Fitting a minibinder to the helices of a heavy metal sensor

Let us begin with a glutamate. It sat beside a patch of alanine, leucine and isoleucine on our target, a periplasmic heavy metal sensor from a Gammaproteobacteria bacterium, offering a negative charge next to a greasy surface.

Here is the target sequence: MKRVLLAVLALAPQASMSANQSPYAGEQLRPIASMSSQEIISLRSGEGMGFAKLAELNHYPGPKHVLELADDLGLTPSQLSQTEALFKEMKSNAMALGEELIEAETTLDSEFSGGSISARKLESALLAIATIRAQLRYVHLEAHLRQKKILTKEQVARYDEARGYRGKAHKHSGHSGSHD

And here is the starting binder, 76 residues long: SVKVFIIWIKLITAIIFGNEEKMKELKKEYPKYAKLMEKLYDKAMSEGGDLNAKVFMELAKEFMEKGEEIKKEEKQ

Predicted starting complex, target first:
Amino acid sequence: MKRVLLAVLALAPQASMSANQSPYAGEQLRPIASMSSQEIISLRSGEGMGFAKLAELNHYPGPKHVLELADDLGLTPSQLSQTEALFKEMKSNAMALGEELIEAETTLDSEFSGGSISARKLESALLAIATIRAQLRYVHLEAHLRQKKILTKEQVARYDEARGYRGKAHKHSGHSGSHD
Amino acid sequence: SVKVFIIWIKLITAIIFGNEEKMKELKKEYPKYAKLMEKLYDKAMSEGGDLNAKVFMELAKEFMEKGEEIKKEEKQ
Repeated sequence: MKRVLLAVLALAPQASMSANQSPYAGEQLRPIASMSSQEIISLRSGEGMGFAKLAELNHYPGPKHVLELADDLGLTPSQLSQTEALFKEMKSNAMALGEELIEAETTLDSEFSGGSISARKLESALLAIATIRAQLRYVHLEAHLRQKKILTKEQVARYDEARGYRGKAHKHSGHSGSHD
Repeated sequence: SVKVFIIWIKLITAIIFGNEEKMKELKKEYPKYAKLMEKLYDKAMSEGGDLNAKVFMELAKEFMEKGEEIKKEEKQ
């Protein structure tokens, strides 16, 4: 028992590690070295991935949780129908853009691993990737803009309460602050 | 629109990476959009252009504008 426990501890990975080992060690075996499996799953399912956190925390509710709270918010049949359509559209667009991002990153990875990348191809590929990421975030944020227009101010306040967004935070009002 | 944007990304990434098989597929699936891309890309390259950031953004703008017209016509 004691010798087996000591041998297990002595054979732990730390015996094979050096001070120069990369924090990336092992990630070279991923399908896309720069993307975790969690990232890929989230992109394919159209999950928010924090893209709309800016809106969510600033009184712009999202359609997913508005639907989950529909009864608590007292959505009218018209509001419910509009929110369902909005959610379906946002999710469909996010899933499609997520697939494009995965494909672009996969191709860039294979260009590096295959040694066929050039500085010009790299610049163009990164522009494509950057615009996909911007569009993906836009799809989520724009859905929150549209969702707020569907709701009353009272429903937005009730949403924030139900979601647990309690307490007052200092507003960043800048020079145009509260004294104009 | 997101539809036109996705078609733009599919076409431009196929060009960037020289993916001839993907380009053949896109020509079958989106023939009007592929013709538009060919016209715009050939024009840009004939002016001694390199696919740098400026050319990329100009192509994107033109493709999106004219691609939305294609989308409107398909609704008819």

All the structures were modelled, so every effect on binding you will hear about is a prediction rather than a measurement.

That glutamate was E100, and it formed a salt bridge with the binder's K10. The binder met the target through its first helix, a loop around position 51, and its fourth helix. As we go, residues numbered above 90 are the target's, and the rest are the binder's.

We start with I6V/F56Y. I6 lay against A96 and E100, and F56 against L127 and A128. In this mutant, predicted binding was sharply diminished. The model could not place the binder reliably, leaving no contacts to explain why a shorter side chain and an added hydroxyl cost so much.

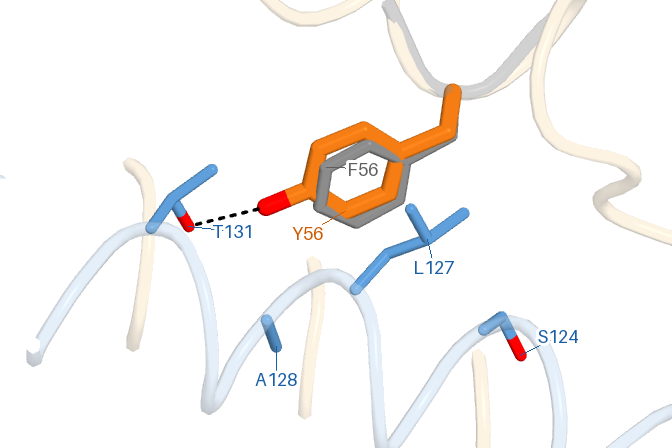
F56Y near S124, L127, A128 and T131, with the old side chain gray, the new one orange and target residues blue. Dashes in these pictures mark polar contacts in a single prediction; the discussion ignores those that don't recur across predictions.

Trial 2 was I6V/I9N/A53P. Besides shortening I6, it replaced I9, which rested on A128 and I132, and A53, which grazed E123 and L127. Set against the starting design, its predicted binding was far inferior. No dependable pose emerged. Asparagine may have suited the nonpolar patch poorly, and proline may have disturbed the fourth helix.

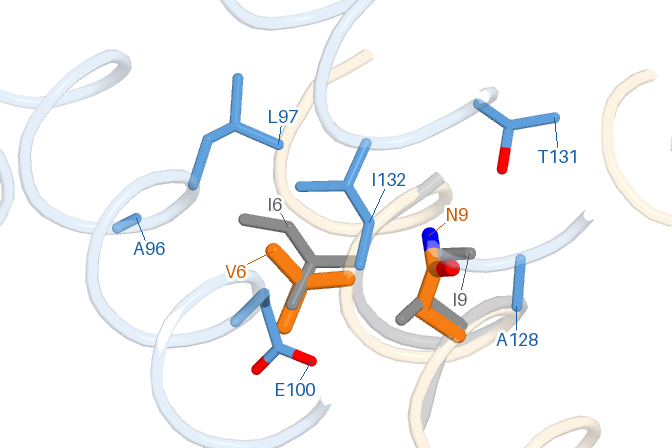
I9N and I6V near A96, E100, A128 and I132.

Next came T13M/E21K. T13 only brushed A128, and E21 had no lasting target contact. Introducing the pair left predicted affinity about the same, so it was not kept. M13 reached A104 and T107, K10 added a salt bridge to E103, and I16 met K121, but L51 stopped packing against S124. Gains and losses may have cancelled.

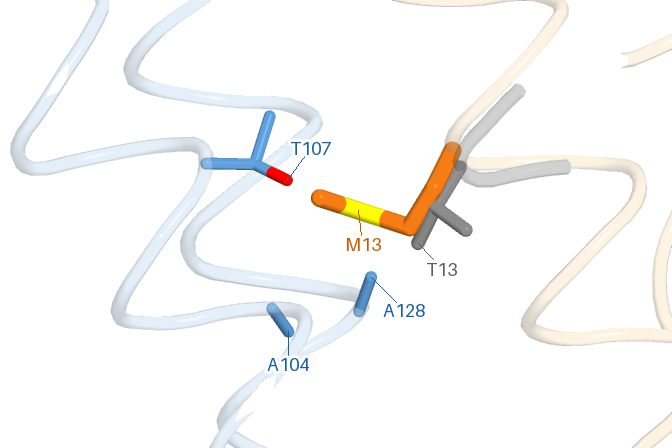
T13M near A104, T107 and A128.

Trial 4 tried F5R/I9N/N52T. F5 nestled among L97, T131, I132 and Q135, next to I9's patch, while N52 skimmed R120 and E123. The mutant's predicted binding fell steeply, and its placement was uncertain. Charged and polar groups probably made poor substitutes for the hydrophobic pair around I132.

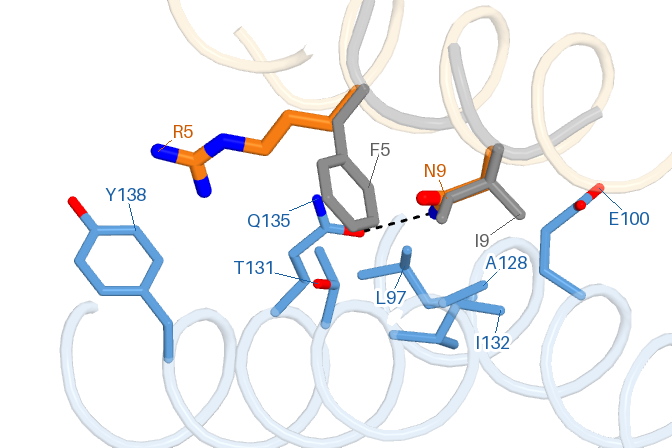
I9N and F5R near L97, A128, I132 and Q135.

Trial 5 was I9M/F17S/L51I. I9 covered A128 and I132; F17 spanned T107, E111, K121 and A125; and L51 leaned on S124, hydrogen bonding to it through the backbone. Against the starting design, predicted binding was much weaker, with no settled pose. Serine could hardly cover what a ring had covered, though the other changes may have contributed.

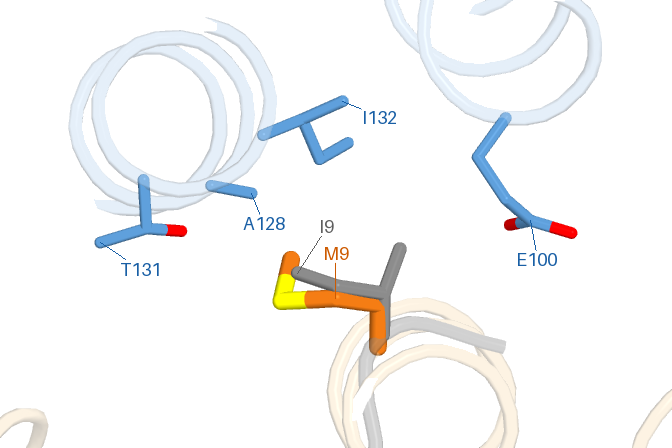
I9M near E100, A128, T131 and I132.

In trial 6, F5V/F17T/A53G replaced both broadly contacting phenylalanines of the first helix, plus the alanine near L127. Introducing these greatly decreased predicted affinity. No trustworthy complex formed, plausibly because smaller side chains buried less surface and glycine loosened a helix.

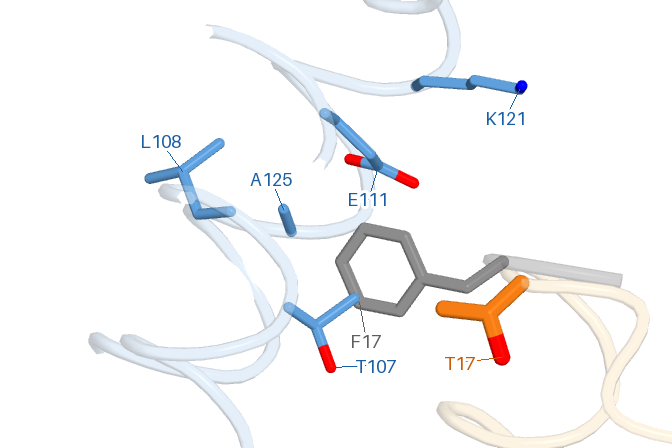
F17T near T107, E111, K121 and A125.

Then came F5M/K22L/L51I, changing the ring beside L97 and I132, a lysine that grazed E103, and the leucine on S124. Predicted binding of this mutant was heavily diminished, and the pose was unresolved. Methionine and isoleucine preserved the greasiness, so shape may also have mattered.

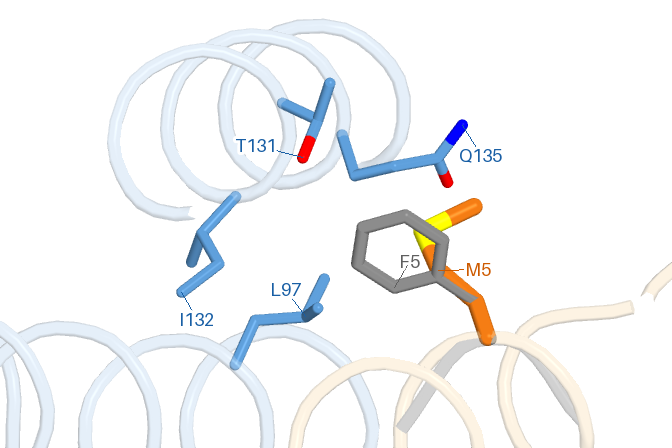
F5M laid onto the earlier design's pose, near L97, T131, I132 and Q135.

Trial 8 combined I9M/I16D/A53H. I9 sat on A128 and I132, I16 on S124 and A125, and A53 just reached L127. Compared with the starting design, the variant was predicted to bind far worse and could not be positioned with confidence. Burying aspartate against small, uncharged residues was one possible cost.

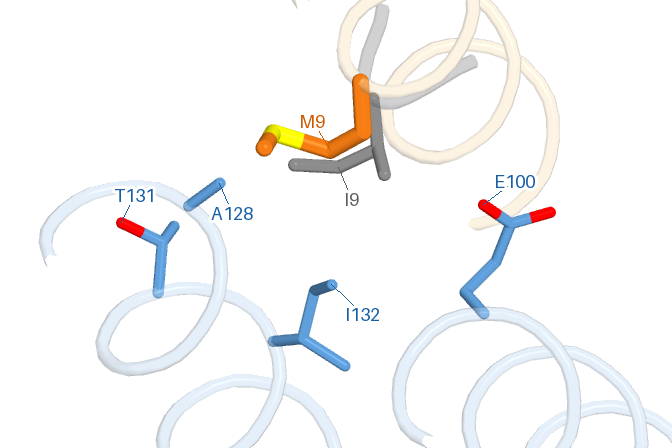
I9M near E100, A128, T131 and I132.

Trial 9, F5Y/I16K/L51I, altered the ring by I132 and both side chains resting on S124. Introducing it lowered predicted affinity drastically, again without a reliable pose. Lysine might have been repelled by nearby R120 and K121, but no change was isolated.

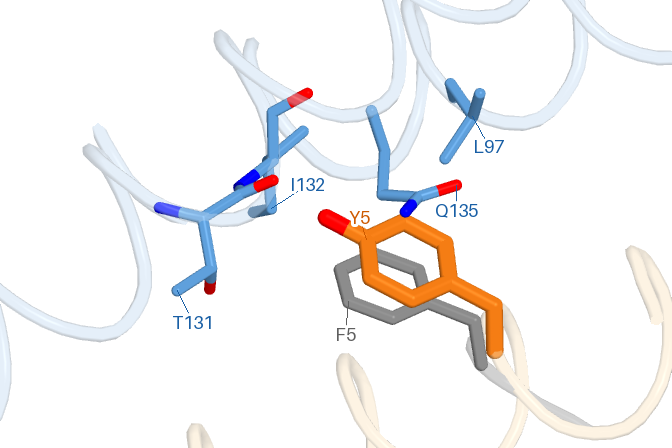
F5Y laid onto the earlier design's pose, near L97, T131, I132 and Q135.

Trial 10 was I6V/F56Y/A60L. Recall that I6 touched A96 and E100, and F56 touched L127 and A128; A60 had no regular target partner. This mutant's predicted binding was enhanced, and it became the best design so far. Y56 kept the ring's contacts while packing against T131 and hydrogen bonding to it. V6 retained only E100, which I9 now also touched.

Notice that only A60L separated this from trial 1, so the leucine made the difference in this setting. It merely grazed T131, and perhaps worked by bracing the tyrosine or the binder's own helices.

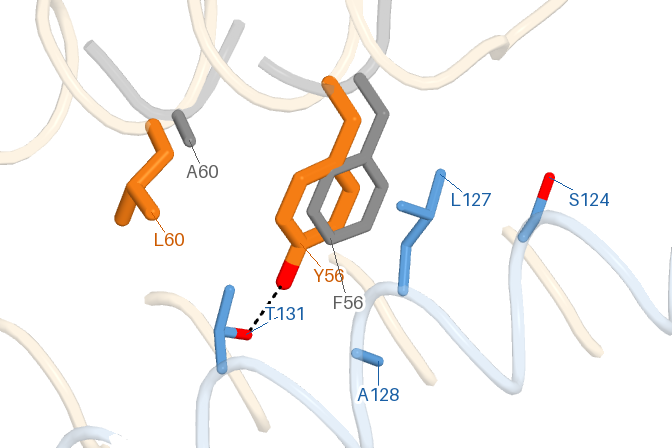
F56Y and A60L near S124, L127, A128 and T131.

On that new base came V2L/I16E/N52H. V2 lay on N93 and L97, I16 on S124 and A125, and N52 brushed E123 and L127. Set against the best design so far, its predicted binding was far inferior. L2 kept valine's partners, E16 made a salt bridge with R120, and hydrogen bonds appeared from Y41 to R120 and A53's backbone to E123. But packing was lost between I9 and E100, L51 and S124, and Y56 and A128. The polar gains apparently could not repay a looser fit.

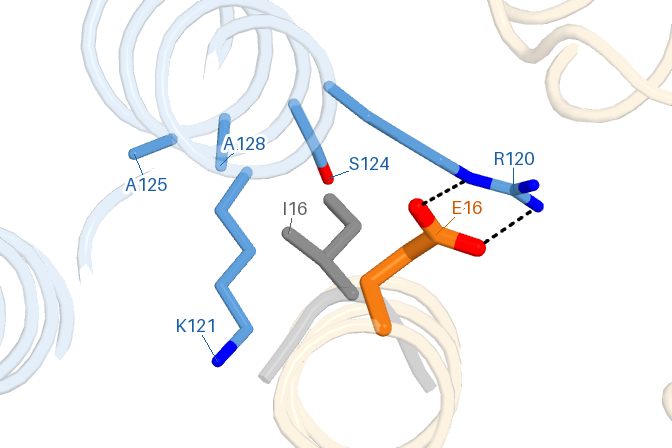
I16E near R120, K121, S124 and A125.

Trial 12 was K22A/D50E/Y56H. K22 skimmed E103, D50 rested against R120, and Y56 bridged L127, A128 and T131. Introducing these changes cut predicted affinity severely. E50 formed a salt bridge with R120, but H56 lost T131 entirely, while I16 left A125 and F17 left K121. The shorter histidine probably could not reach as tyrosine had.

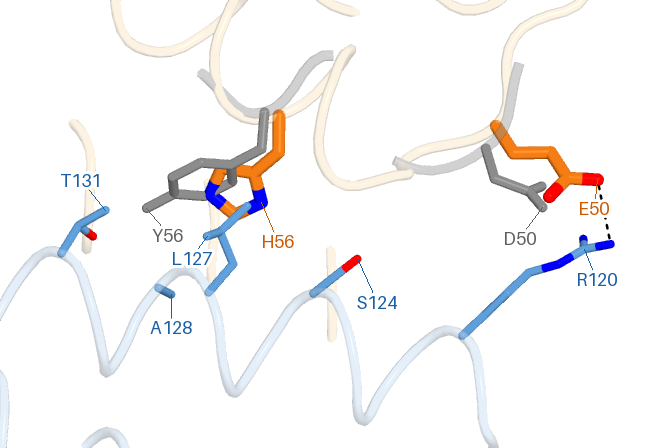
Y56H and D50E near R120, L127, A128 and T131.

Trial 13, F5R/I9N/Y56I, replaced the hydrophobic pair on I132 and the tyrosine bonded to T131. The mutant's predicted binding was greatly diminished, with no credible pose. As in trial 4, polar groups likely suited this patch badly, and isoleucine offered no hydroxyl.

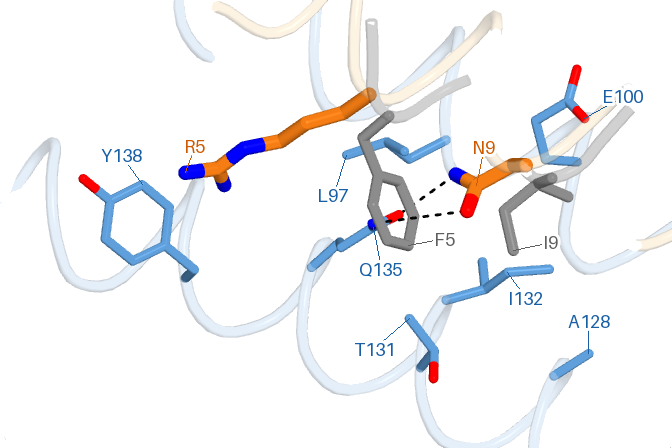
I9N and F5R near L97, A128, I132 and Q135.

Trial 14 brought T13M/V55T/K61R. T13 grazed A128, while V55 and K61 made no sustained target contact. Beside the best design so far, its predicted binding was superior, and all three changes were carried forward. M13 stretched across A104, T107 and A128, although I16 lost A125 and L51 lost its packing on S124. Methionine's reach was a plausible reason, but it had brought no net gain in trial 3, and T55 and R61, still off the target, may have helped indirectly.

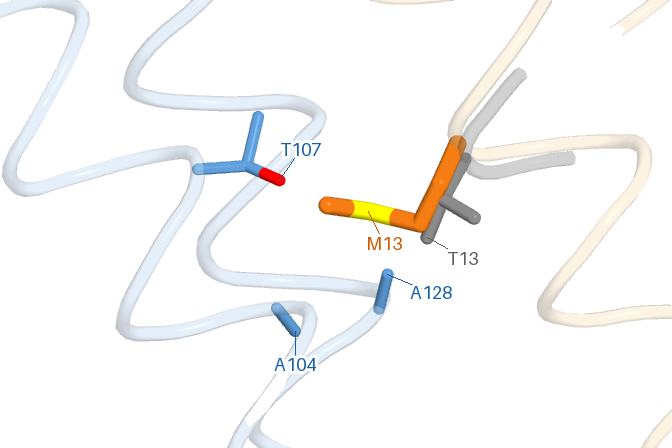
T13M near A104, T107 and A128.

Next was W8F/D50Q. W8 had no steady hold on the target, and D50 formed a salt bridge with R120. Introducing the pair increased predicted affinity, giving a new best design so far. Neutral Q50 simply packed against R120, L51 settled back onto S124, and L60 pressed on T131, while M13 gave up T107 and A128, and A53 lost L127. The salt bridge was evidently dispensable. The smaller F8 may have let the helices reseat, but neither change was tested alone.

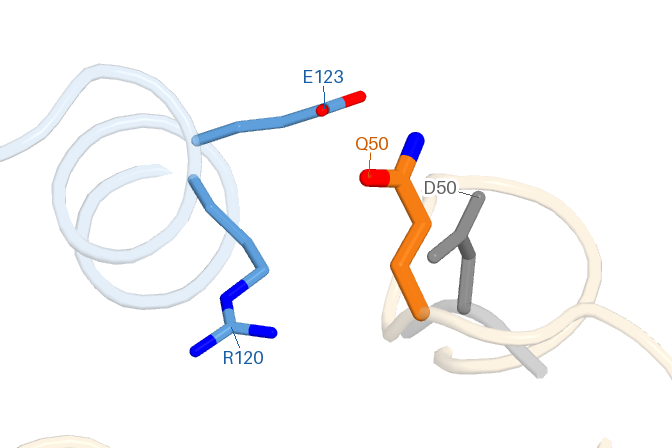
D50Q near R120 and E123.

Trial 16, F5W/F17Y, enlarged the ring among L97, T131, I132 and Q135 and the ring spanning T107, E111, K121 and A125. In this mutant, predicted binding dropped sharply. W5 gained a hydrogen bond to Q135 but lost L97 and I132, and Y17 lost A125. I9 also left A128, and Y56 and L60 stopped packing on T131. The extra bulk probably prised the surfaces apart.

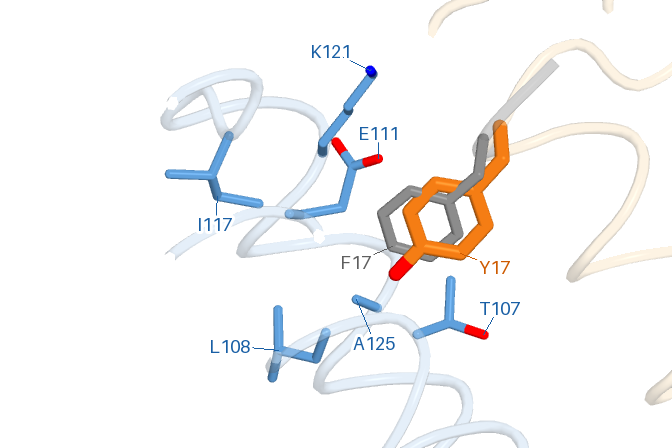
F17Y near T107, E111, K121 and A125.

Trial 17 was I9R/I16L/L51K. I9 touched E100, A128 and I132, while I16 and L51 shared S124. Against the best design so far, predicted binding was much poorer, and no convincing pose was found. Arginine might have paired with E100, but fitting a charge against A128 and I132 was probably costly.

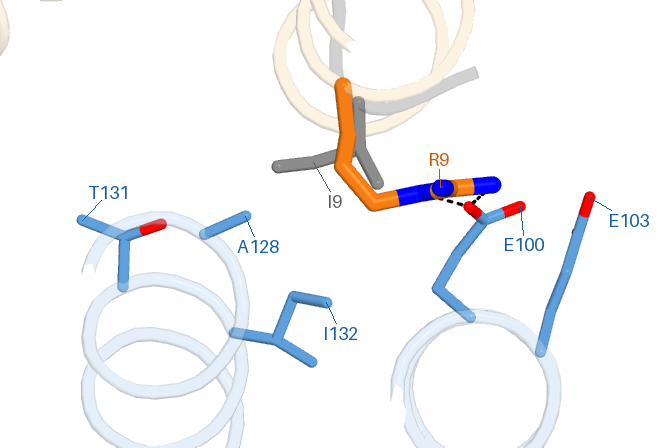
I9R near E100, E103, A128 and I132.

Trial 18, F5L/K10L/F17I, changed those same two rings and the lysine paired with E100. Introducing it greatly reduced predicted affinity and left the pose uncertain. Losing the salt bridge, the broad aromatic faces, or both could have been responsible.

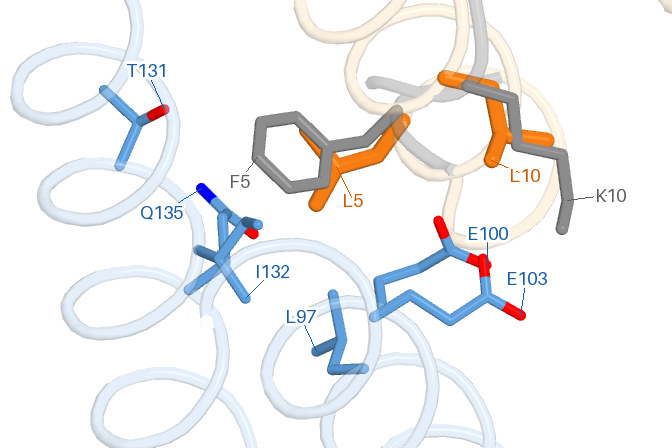
F5L and K10L laid onto the earlier design's pose, near L97, E100, I132 and Q135.

So the best design overall came from trial 15, carrying I6V/W8F/T13M/D50Q/V55T/F56Y/A60L/K61R. It was predicted to bind far better than the start, with a confidently modelled interface.

Here is its sequence: SVKVFVIFIKLIMAIIFGNEEKMKELKKEYPKYAKLMEKLYDKAMSEGGQLNAKTYMELLREFMEKGEEIKKEEKQ

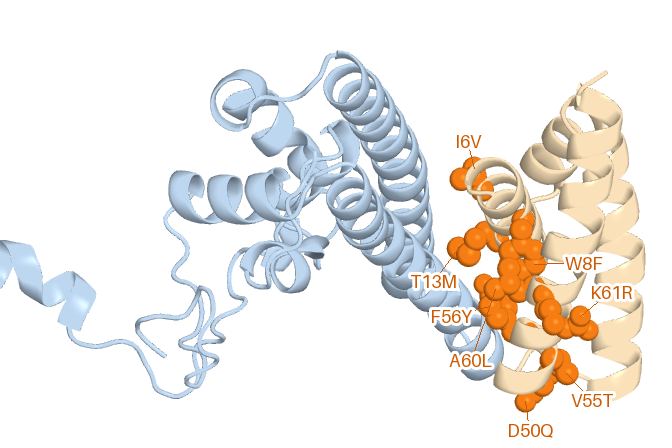
The final complex, target pale blue and binder pale orange, with side chains that differ from the start as orange spheres.

What, then, did this target want? The predictions favored a closely fitted hydrophobic stripe on the first helix: phenylalanine at 5 against L97 and I132, isoleucine at 9 over A128, isoleucine at 16 on S124, and phenylalanine at 17 between T107 and A125. Valines at 2 and 6 and methionine at 13 filled out that face, with K10 paired to E100. In the loop, they favored leucine at 51 on S124 and accepted neutral glutamine beside R120. On the fourth helix, they favored tyrosine at 56, hydrogen bonded to T131, provided leucine accompanied it at 60.

The predictions argued against charged or polar side chains at 5, 9 and 16, against larger or smaller replacements for the two anchoring phenylalanines, and against trading packing for salt bridges. Because the changes came in groups, take those as warnings about combinations, with each residue's share uncertain.